The target is a MerR family transcriptional regulator from Actinomycetes.

Target sequence: MLSIGEFARLAGVSVRMLRHYDRLGLLRPERVDLHSGYRRYAAAQLERANQLVALKDLGFTLEQVGVLLDDGVDAAARD

Starting nanobody, numbered sequentially along the chain: QVQLVESGGGSVQAGGSLRLSCAASGSTSSIVVYGWFRQAPGKEREGVAALFPETGLTYYADSVKGRFTVSLDNAKNTVYLQMNSLKPEDTALYYCAAVVRTPGRGGGLRSRSYWGQGTQVTVSA

Here is the predicted structure of the unmutated complex.
Amino acid sequence: MLSIGEFARLAGVSVRMLRHYDRLGLLRPERVDLHSGYRRYAAAQLERANQLVALKDLGFTLEQVGVLLDDGVDAAARD
Amino acid sequence: QVQLVESGGGSVQAGGSLRLSCAASGSTSSIVVYGWFRQAPGKEREGVAALFPETGLTYYADSVKGRFTVSLDNAKNTVYLQMNSLKPEDTALYYCAAVVRTPGRGGGLRSRSYWGQGTQVTVSA
């Protein structure tokens, strides 16, 4: 499990942007500590972070990225 | 550094088909995503399709789902957009784009985007 700061460094985004992605439901932490509220990310989430950043930097809006990544997860095997 | 060159644009009647090509050269192994975008006169540029080379995952805008197919020929470093059942509203300047993500200063990943010149598609009623 990675801290939000460690995850931000590995994904190449700011902590502020990760909090923004969490609020929008685009990339949520794997766990949030009930007492401290401390966000924890799994290393496996780096793949989704990379896809999210790549699509955004390509020029898709965050709304489109949300739709595209949700479809990709559920519909990747469809004809 | 990556260069993208589009081709295959032209004029067709509604219901017709066109195949756009985007030849990539340079540091193409570092490309994490290809995208097709379009911009009609007086409208904002919109994303049409995307393809992730490593996973083969593809994404489409709702307006083109079922009609357009993006594909990649890794041997030729060429991305295609097959456009079927074309409609007048598909008329636009179509762009190929790619994103490279590499380590930047300070140890984080840095993204850089590259764009082609655009190729015109005109669909007449």

Every structure and outcome here comes from computer prediction, and none from a laboratory measurement.

## Design 1: position 109

What does L to Y at position 109 do? In the starting binder, this CDR3 leucine rests against target A11.

Result: Predicted affinity is about the same. The tyrosine only grazes target L10, so the larger ring seems to find little use here. The starting sequence remains the parent, the best design so far.

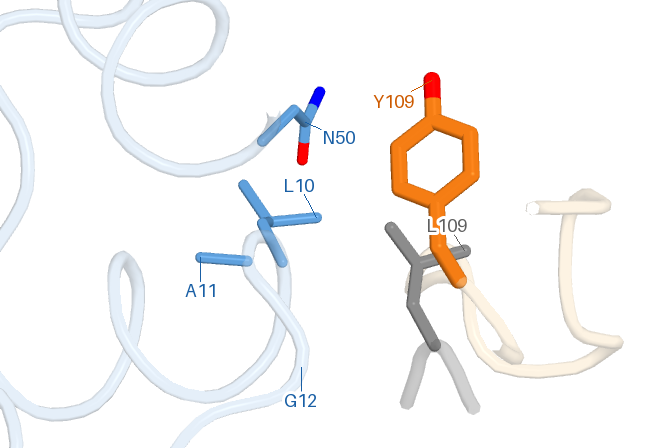
L to Y at position 109 near target L10, A11 and N50, with the old side chain gray, the new one orange and target residues blue. Each close-up shows one of several predicted models, with close polar atoms joined by dashes; a bond that most other predictions lack is treated as absent in the text.

## Design 2: position 52

The binder's F52, in CDR2, lies against target Q51 and L55. What follows from F to Y at position 52?

Result: The substitution is predicted to destabilize the complex and is dropped. No reliable binding geometry emerges, so the contacts offer no explanation, though an added hydroxyl may be awkward beside a leucine.

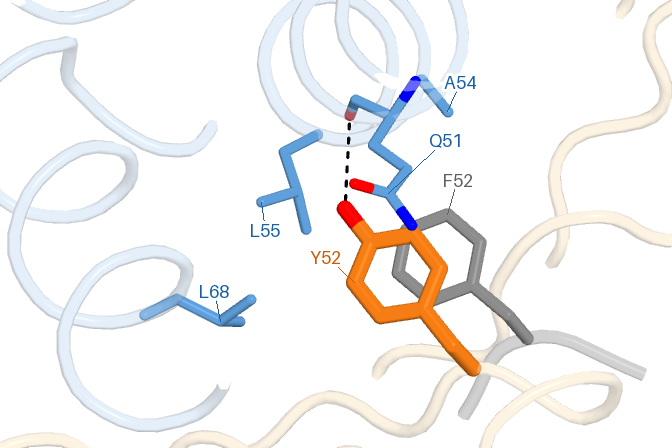
F to Y at position 52, with target Q51, A54, L55 and L68.

## Design 3: positions 33 and 59

What about V to L at position 33 with Y to K at position 59? The CDR1 valine touches target A54 and L58, and the CDR2 tyrosine touches target L68 and L69.

Result: Predicted affinity falls, and the parent stays. The binder cannot be placed with confidence. Extra bulk at 33 or a charge beside target leucines could be responsible, but their effects cannot be separated.

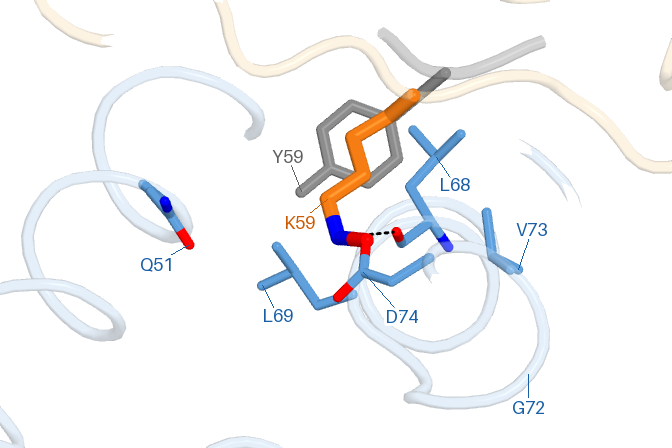
Y to K at position 59, with target Q51, L68, L69 and G72.

## Design 4: position 33

How does V to A at position 33 fare, given the valine's contact with target A54 and L58?

Result: The prediction hardly moves, and the valine stays. Alanine just brushes the same residues, which suggests that snug contact here is dispensable.

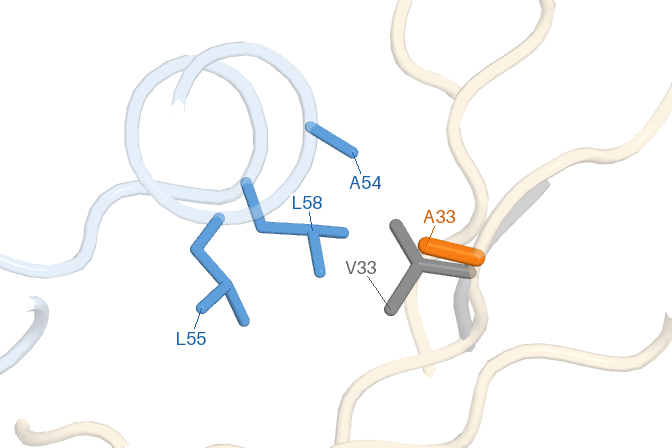
V to A at position 33, with target A54, L55 and L58.

## Design 5: position 52

What happens with F to L at position 52, where the ring meets target Q51 and L55?

Result: Predicted affinity rises, and this becomes the parent. Leucine keeps those partners and adds target L68. Binder V32 comes against target N50, Q51 and A54, while binder F37 loses target G59 and binder V99 loses target D57. A smaller, flexible hydrophobic side chain probably seats better between the helices than either aromatic ring.

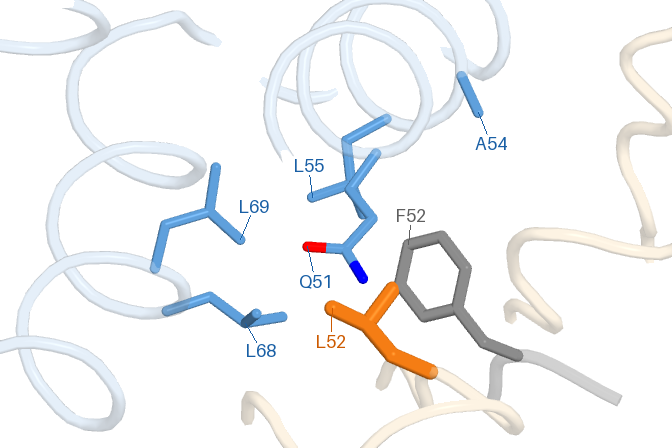
F to L at position 52, with target Q51, L55 and L68.

## Design 6: positions 59 and 101

What comes of Y to S at position 59 plus R to L at position 101? The tyrosine now contacts target F60, Q64, V67 and L68 and hydrogen bonds to Q64. The CDR3 arginine touches target V53 and hydrogen bonds to target N50 and the A11 backbone.

Result: This design comes out behind in the prediction and is set aside. The binder repositions, with serine touching only target V67 and L68, and leucine only target Q51. The lost hydrogen bonds are a plausible cause, though neither substitution can be singled out.

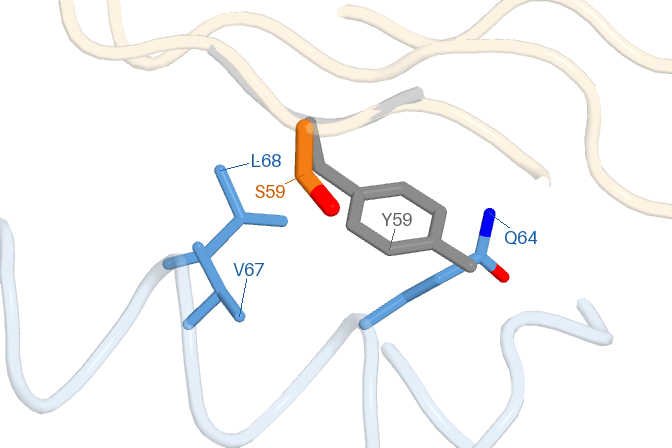
Y to S at position 59 near target Q64, V67 and L68, with the old binder overlaid on the new pose.

## Design 7: position 108

Does G to A at position 108 matter? This CDR3 glycine skims target R9 and L10.

Result: Predicted affinity holds level, so the glycine stays. Alanine makes equally faint contact. The backbone of binder G106 gains a hydrogen bond to target R9, while binder L57 loses target G72, changes that may cancel.

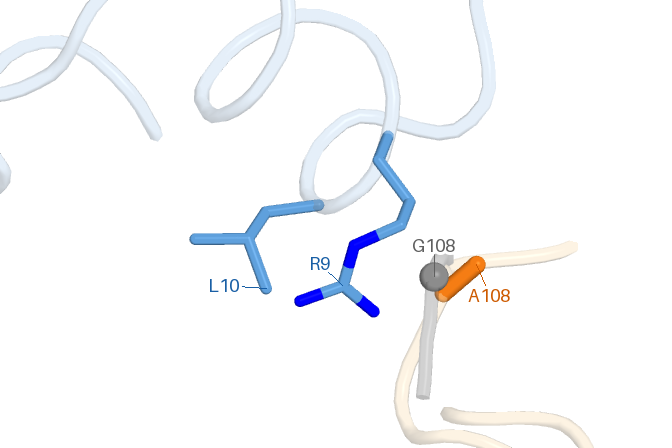
G to A at position 108, with target R9 and L10.

## Design 8: position 59

What does Y to F at position 59 do? The tyrosine lies along target F60, Q64, V67 and L68, hydrogen bonding to Q64.

Result: The design is a poorer predicted binder and is not kept. Phenylalanine retains the other contacts but loses target V67 and the hydrogen bond. Since only the hydroxyl is removed, that group appears to help anchor the ring.

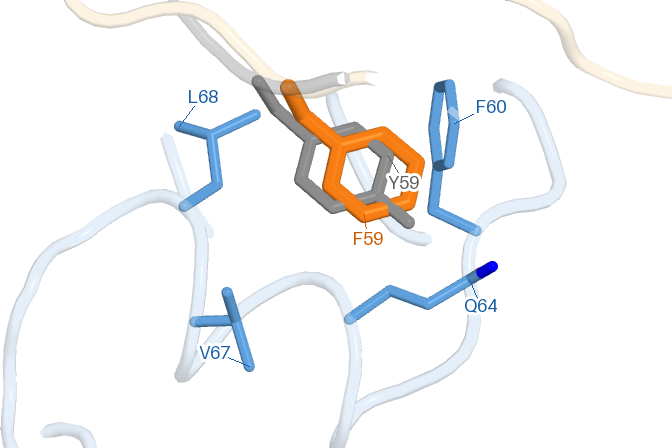
Y to F at position 59, with target F60, Q64, V67 and L68.

## Design 9: position 33

The parent's V33 touches target A54, L55 and L58. What is the effect of V to W at position 33?

Result: Predicted affinity falls sharply, and the valine stays. Tryptophan contacts target L55 and L68, giving up A54 and L58, and neighboring binder V32 loses its hold on target N50, Q51 and A54. With alanine tolerated earlier, the likely problem is too much bulk against this helix.

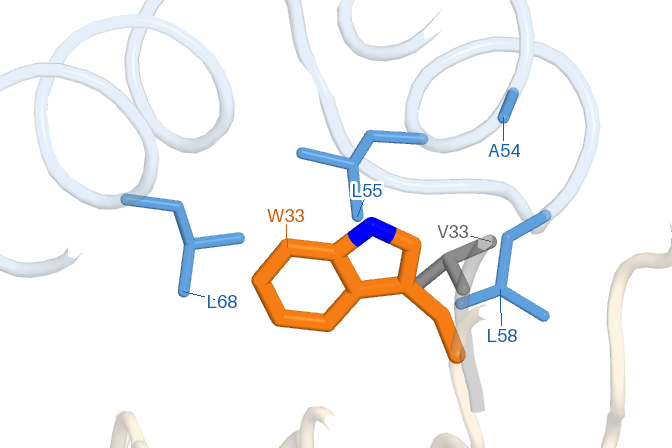
V to W at position 33, with target A54, L55, L58 and L68.

## Design 10: positions 54 and 99

How does E to S at position 54 work alongside V to G at position 99? The CDR2 glutamate sits near target E47, and the CDR3 valine contacts target A54 and L58.

Result: The pair is predicted to stabilize the complex, and both substitutions enter the parent. Serine hydrogen bonds to target E47 and Q51, while glycine retains only faint contact with the valine's partners. Binder L52 loses target L55, and binder V32 loses target N50. Replacing repulsion between negative charges with hydrogen bonds is an attractive explanation, but the glycine may also contribute.

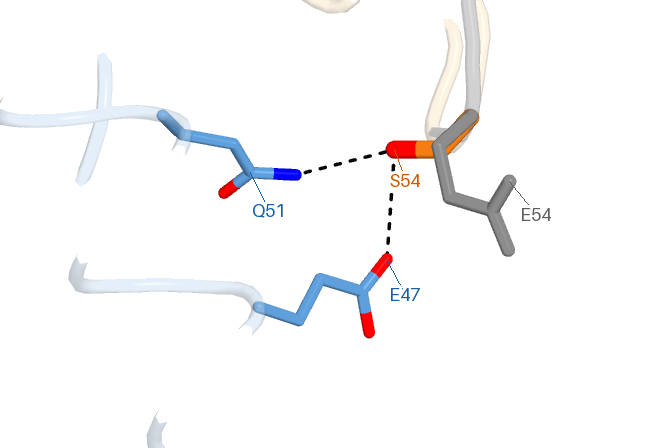
E to S at position 54, with target E47 and Q51.

## Design 11: positions 35 and 54

What about G to H at position 35 with S to N at position 54? The CDR1 glycine lightly touches target L58 and F60, and the serine hydrogen bonds to target E47 and Q51.

Result: Predicted affinity decreases steeply, and both are discarded. With no trustworthy pose, the cause is uncertain. Histidine could crowd the hydrophobic patch, or asparagine could fit serine's partners poorly.

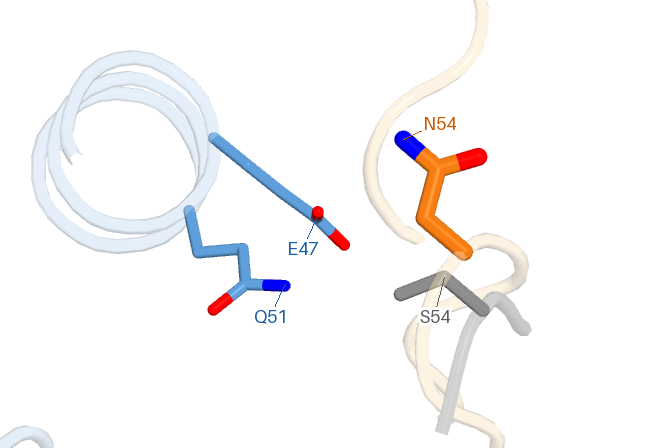
S to N at position 54, with target E47 and Q51.

## Design 12: position 50

The binder's A50, in CDR2, rests against target F60. What does A to I at position 50 bring?

Result: It comes out behind in the prediction, so alanine stays. Isoleucine reaches target L55 and L68 as well as F60. However, binder L52 loses target Q51, and binder Y59 loses target F60 and its hydrogen bond to Q64. The added bulk seems to unsettle useful neighbors.

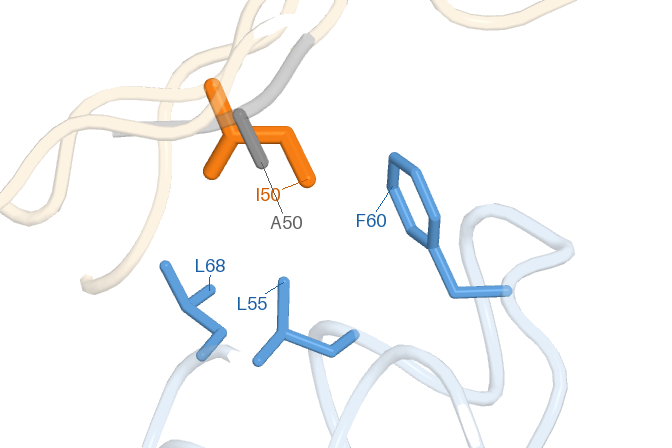
A to I at position 50, with target L55, F60 and L68.

## Design 13: position 109

What does L to Y at position 109 do in the present parent? Here the leucine's backbone hydrogen bonds to the backbone of target L10.

Result: Predicted affinity increases, and the tyrosine is carried forward. The backbone bond persists, and the ring now lies against target N50. This substitution made no clear difference in design 1, so the intervening changes may have positioned the loop to use it.

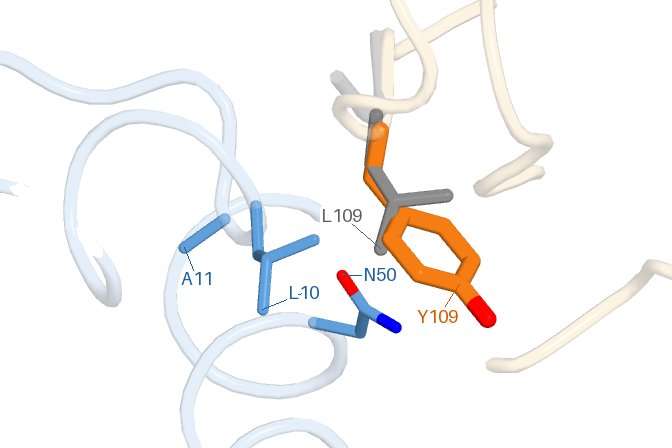
L to Y at position 109, with target L10, A11 and N50.

## Design 14: position 57

How does L to M at position 57 fare? This CDR2 leucine touches target G72.

Result: Predicted affinity is essentially unchanged, and the leucine remains. Methionine contacts target L68 as well as G72, but either hydrophobic side chain apparently serves here.

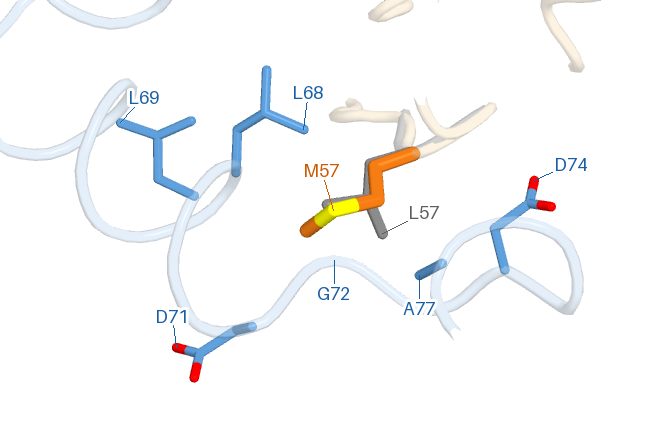
L to M at position 57, with target L68, L69 and G72.

## Design 15: positions 59 and 109

What follows from Y to H at position 59 and Y to T at position 109? The first tyrosine contacts target F60, Q64, V67 and L68 and hydrogen bonds to Q64. The second touches target N50 and shares a backbone hydrogen bond with target L10.

Result: The combination is predicted to destabilize the complex, and both tyrosines stay. Histidine loses target F60 and the Q64 hydrogen bond. Threonine adds hydrogen bonding to the target L10 backbone and touches A11, but leaves N50. Either smaller side chain could account for the decline.

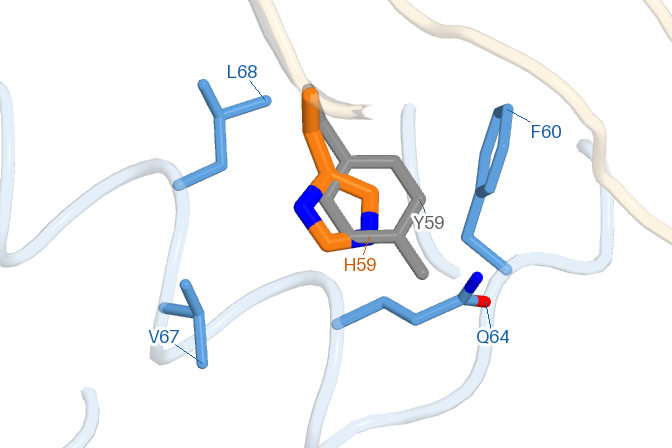
Y to H at position 59, with target F60, Q64, V67 and L68.

## Design 16: positions 101 and 111

What happens with R to Q at position 101 and S to W at position 111, both in CDR3? The arginine lies along target N50, V53 and A54, hydrogen bonding to N50 and the A11 backbone. The serine hydrogen bonds to target D57.

Result: This is a much poorer predicted binder, and it is dropped. The binder settles differently, with glutamine just reaching target A11 and tryptophan lying against target V53, A54 and D57. Both positions lose their hydrogen bonds, and binder S54 loses its bond to target E47. The new ring's contacts apparently cannot compensate, though the blame cannot be divided.

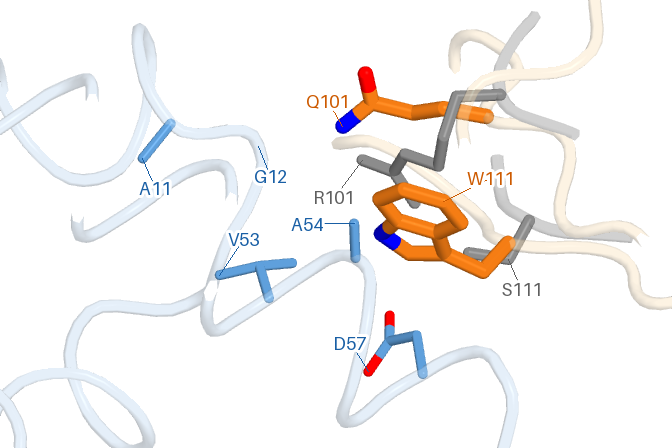
R to Q at position 101 and S to W at position 111 near target A11, V53, A54 and D57, with the old binder overlaid on the new pose.

## Design 17: position 108

What does G to A at position 108 do in this parent, where the glycine still skims target R9 and L10?

Result: The two come out about even in the prediction, and glycine is retained. Alanine's contact remains slight. Binder G106 again gains a backbone hydrogen bond to target R9, while binder S111 fits less closely against target D57. The extra methyl seems to offer little.

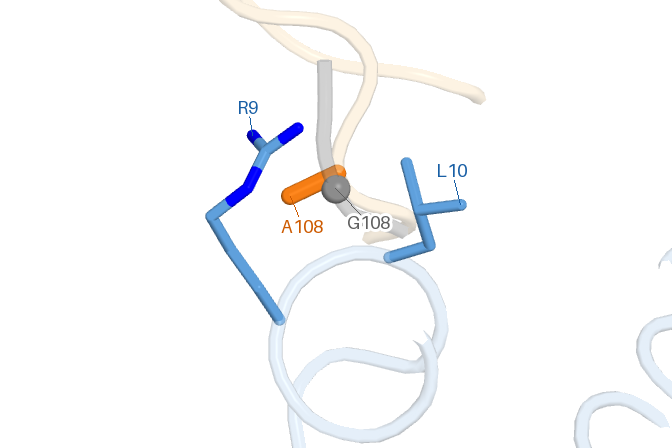
G to A at position 108, beside target R9 and L10.

## What the predictions favor

The best overall is design 13, a far better predicted binder than the start, with a confidently modelled interface. It carries F to L at position 52, E to S at position 54, V to G at position 99 and L to Y at position 109.

Final sequence: QVQLVESGGGSVQAGGSLRLSCAASGSTSSIVVYGWFRQAPGKEREGVAALLPSTGLTYYADSVKGRFTVSLDNAKNTVYLQMNSLKPEDTALYYCAAGVRTPGRGGGYRSRSYWGQGTQVTVSA

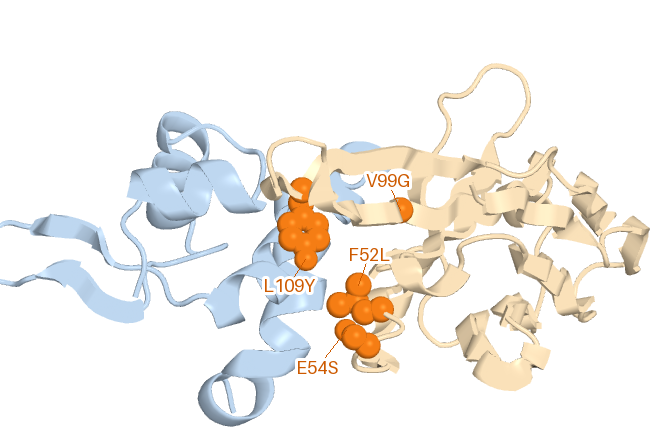
The final complex, with the target pale blue, the binder pale orange and side chains that differ from the start as orange spheres.

The predictions favor covering the target's hydrophobic patch of L55, L58, F60 and L68 without crowding it. On the binder, that means valine or alanine at 33, alanine at 50, and leucine rather than an aromatic ring at 52. Binder framework residues F37 and W115 also contact the patch, though neither was varied.

Around it, the predictions favor well-placed hydrogen bonds. Binder Y59 has the clearest support, with its ring against the target and its hydroxyl bonding to target Q64. Binder S54 pairs with target E47 and Q51, binder R101 with target A11 and N50, and binder S111 with target D57, although these were only changed in combination. Tyrosine at binder 109 is favored once it can reach target N50, while binder 57 and 108 tolerate the conservative changes tried.

Avoid bulk at binder 33 and 50, removal of the hydroxyl at binder 59, and probably a negative charge facing target E47. New contacts that displace established ones tend to lower predicted affinity.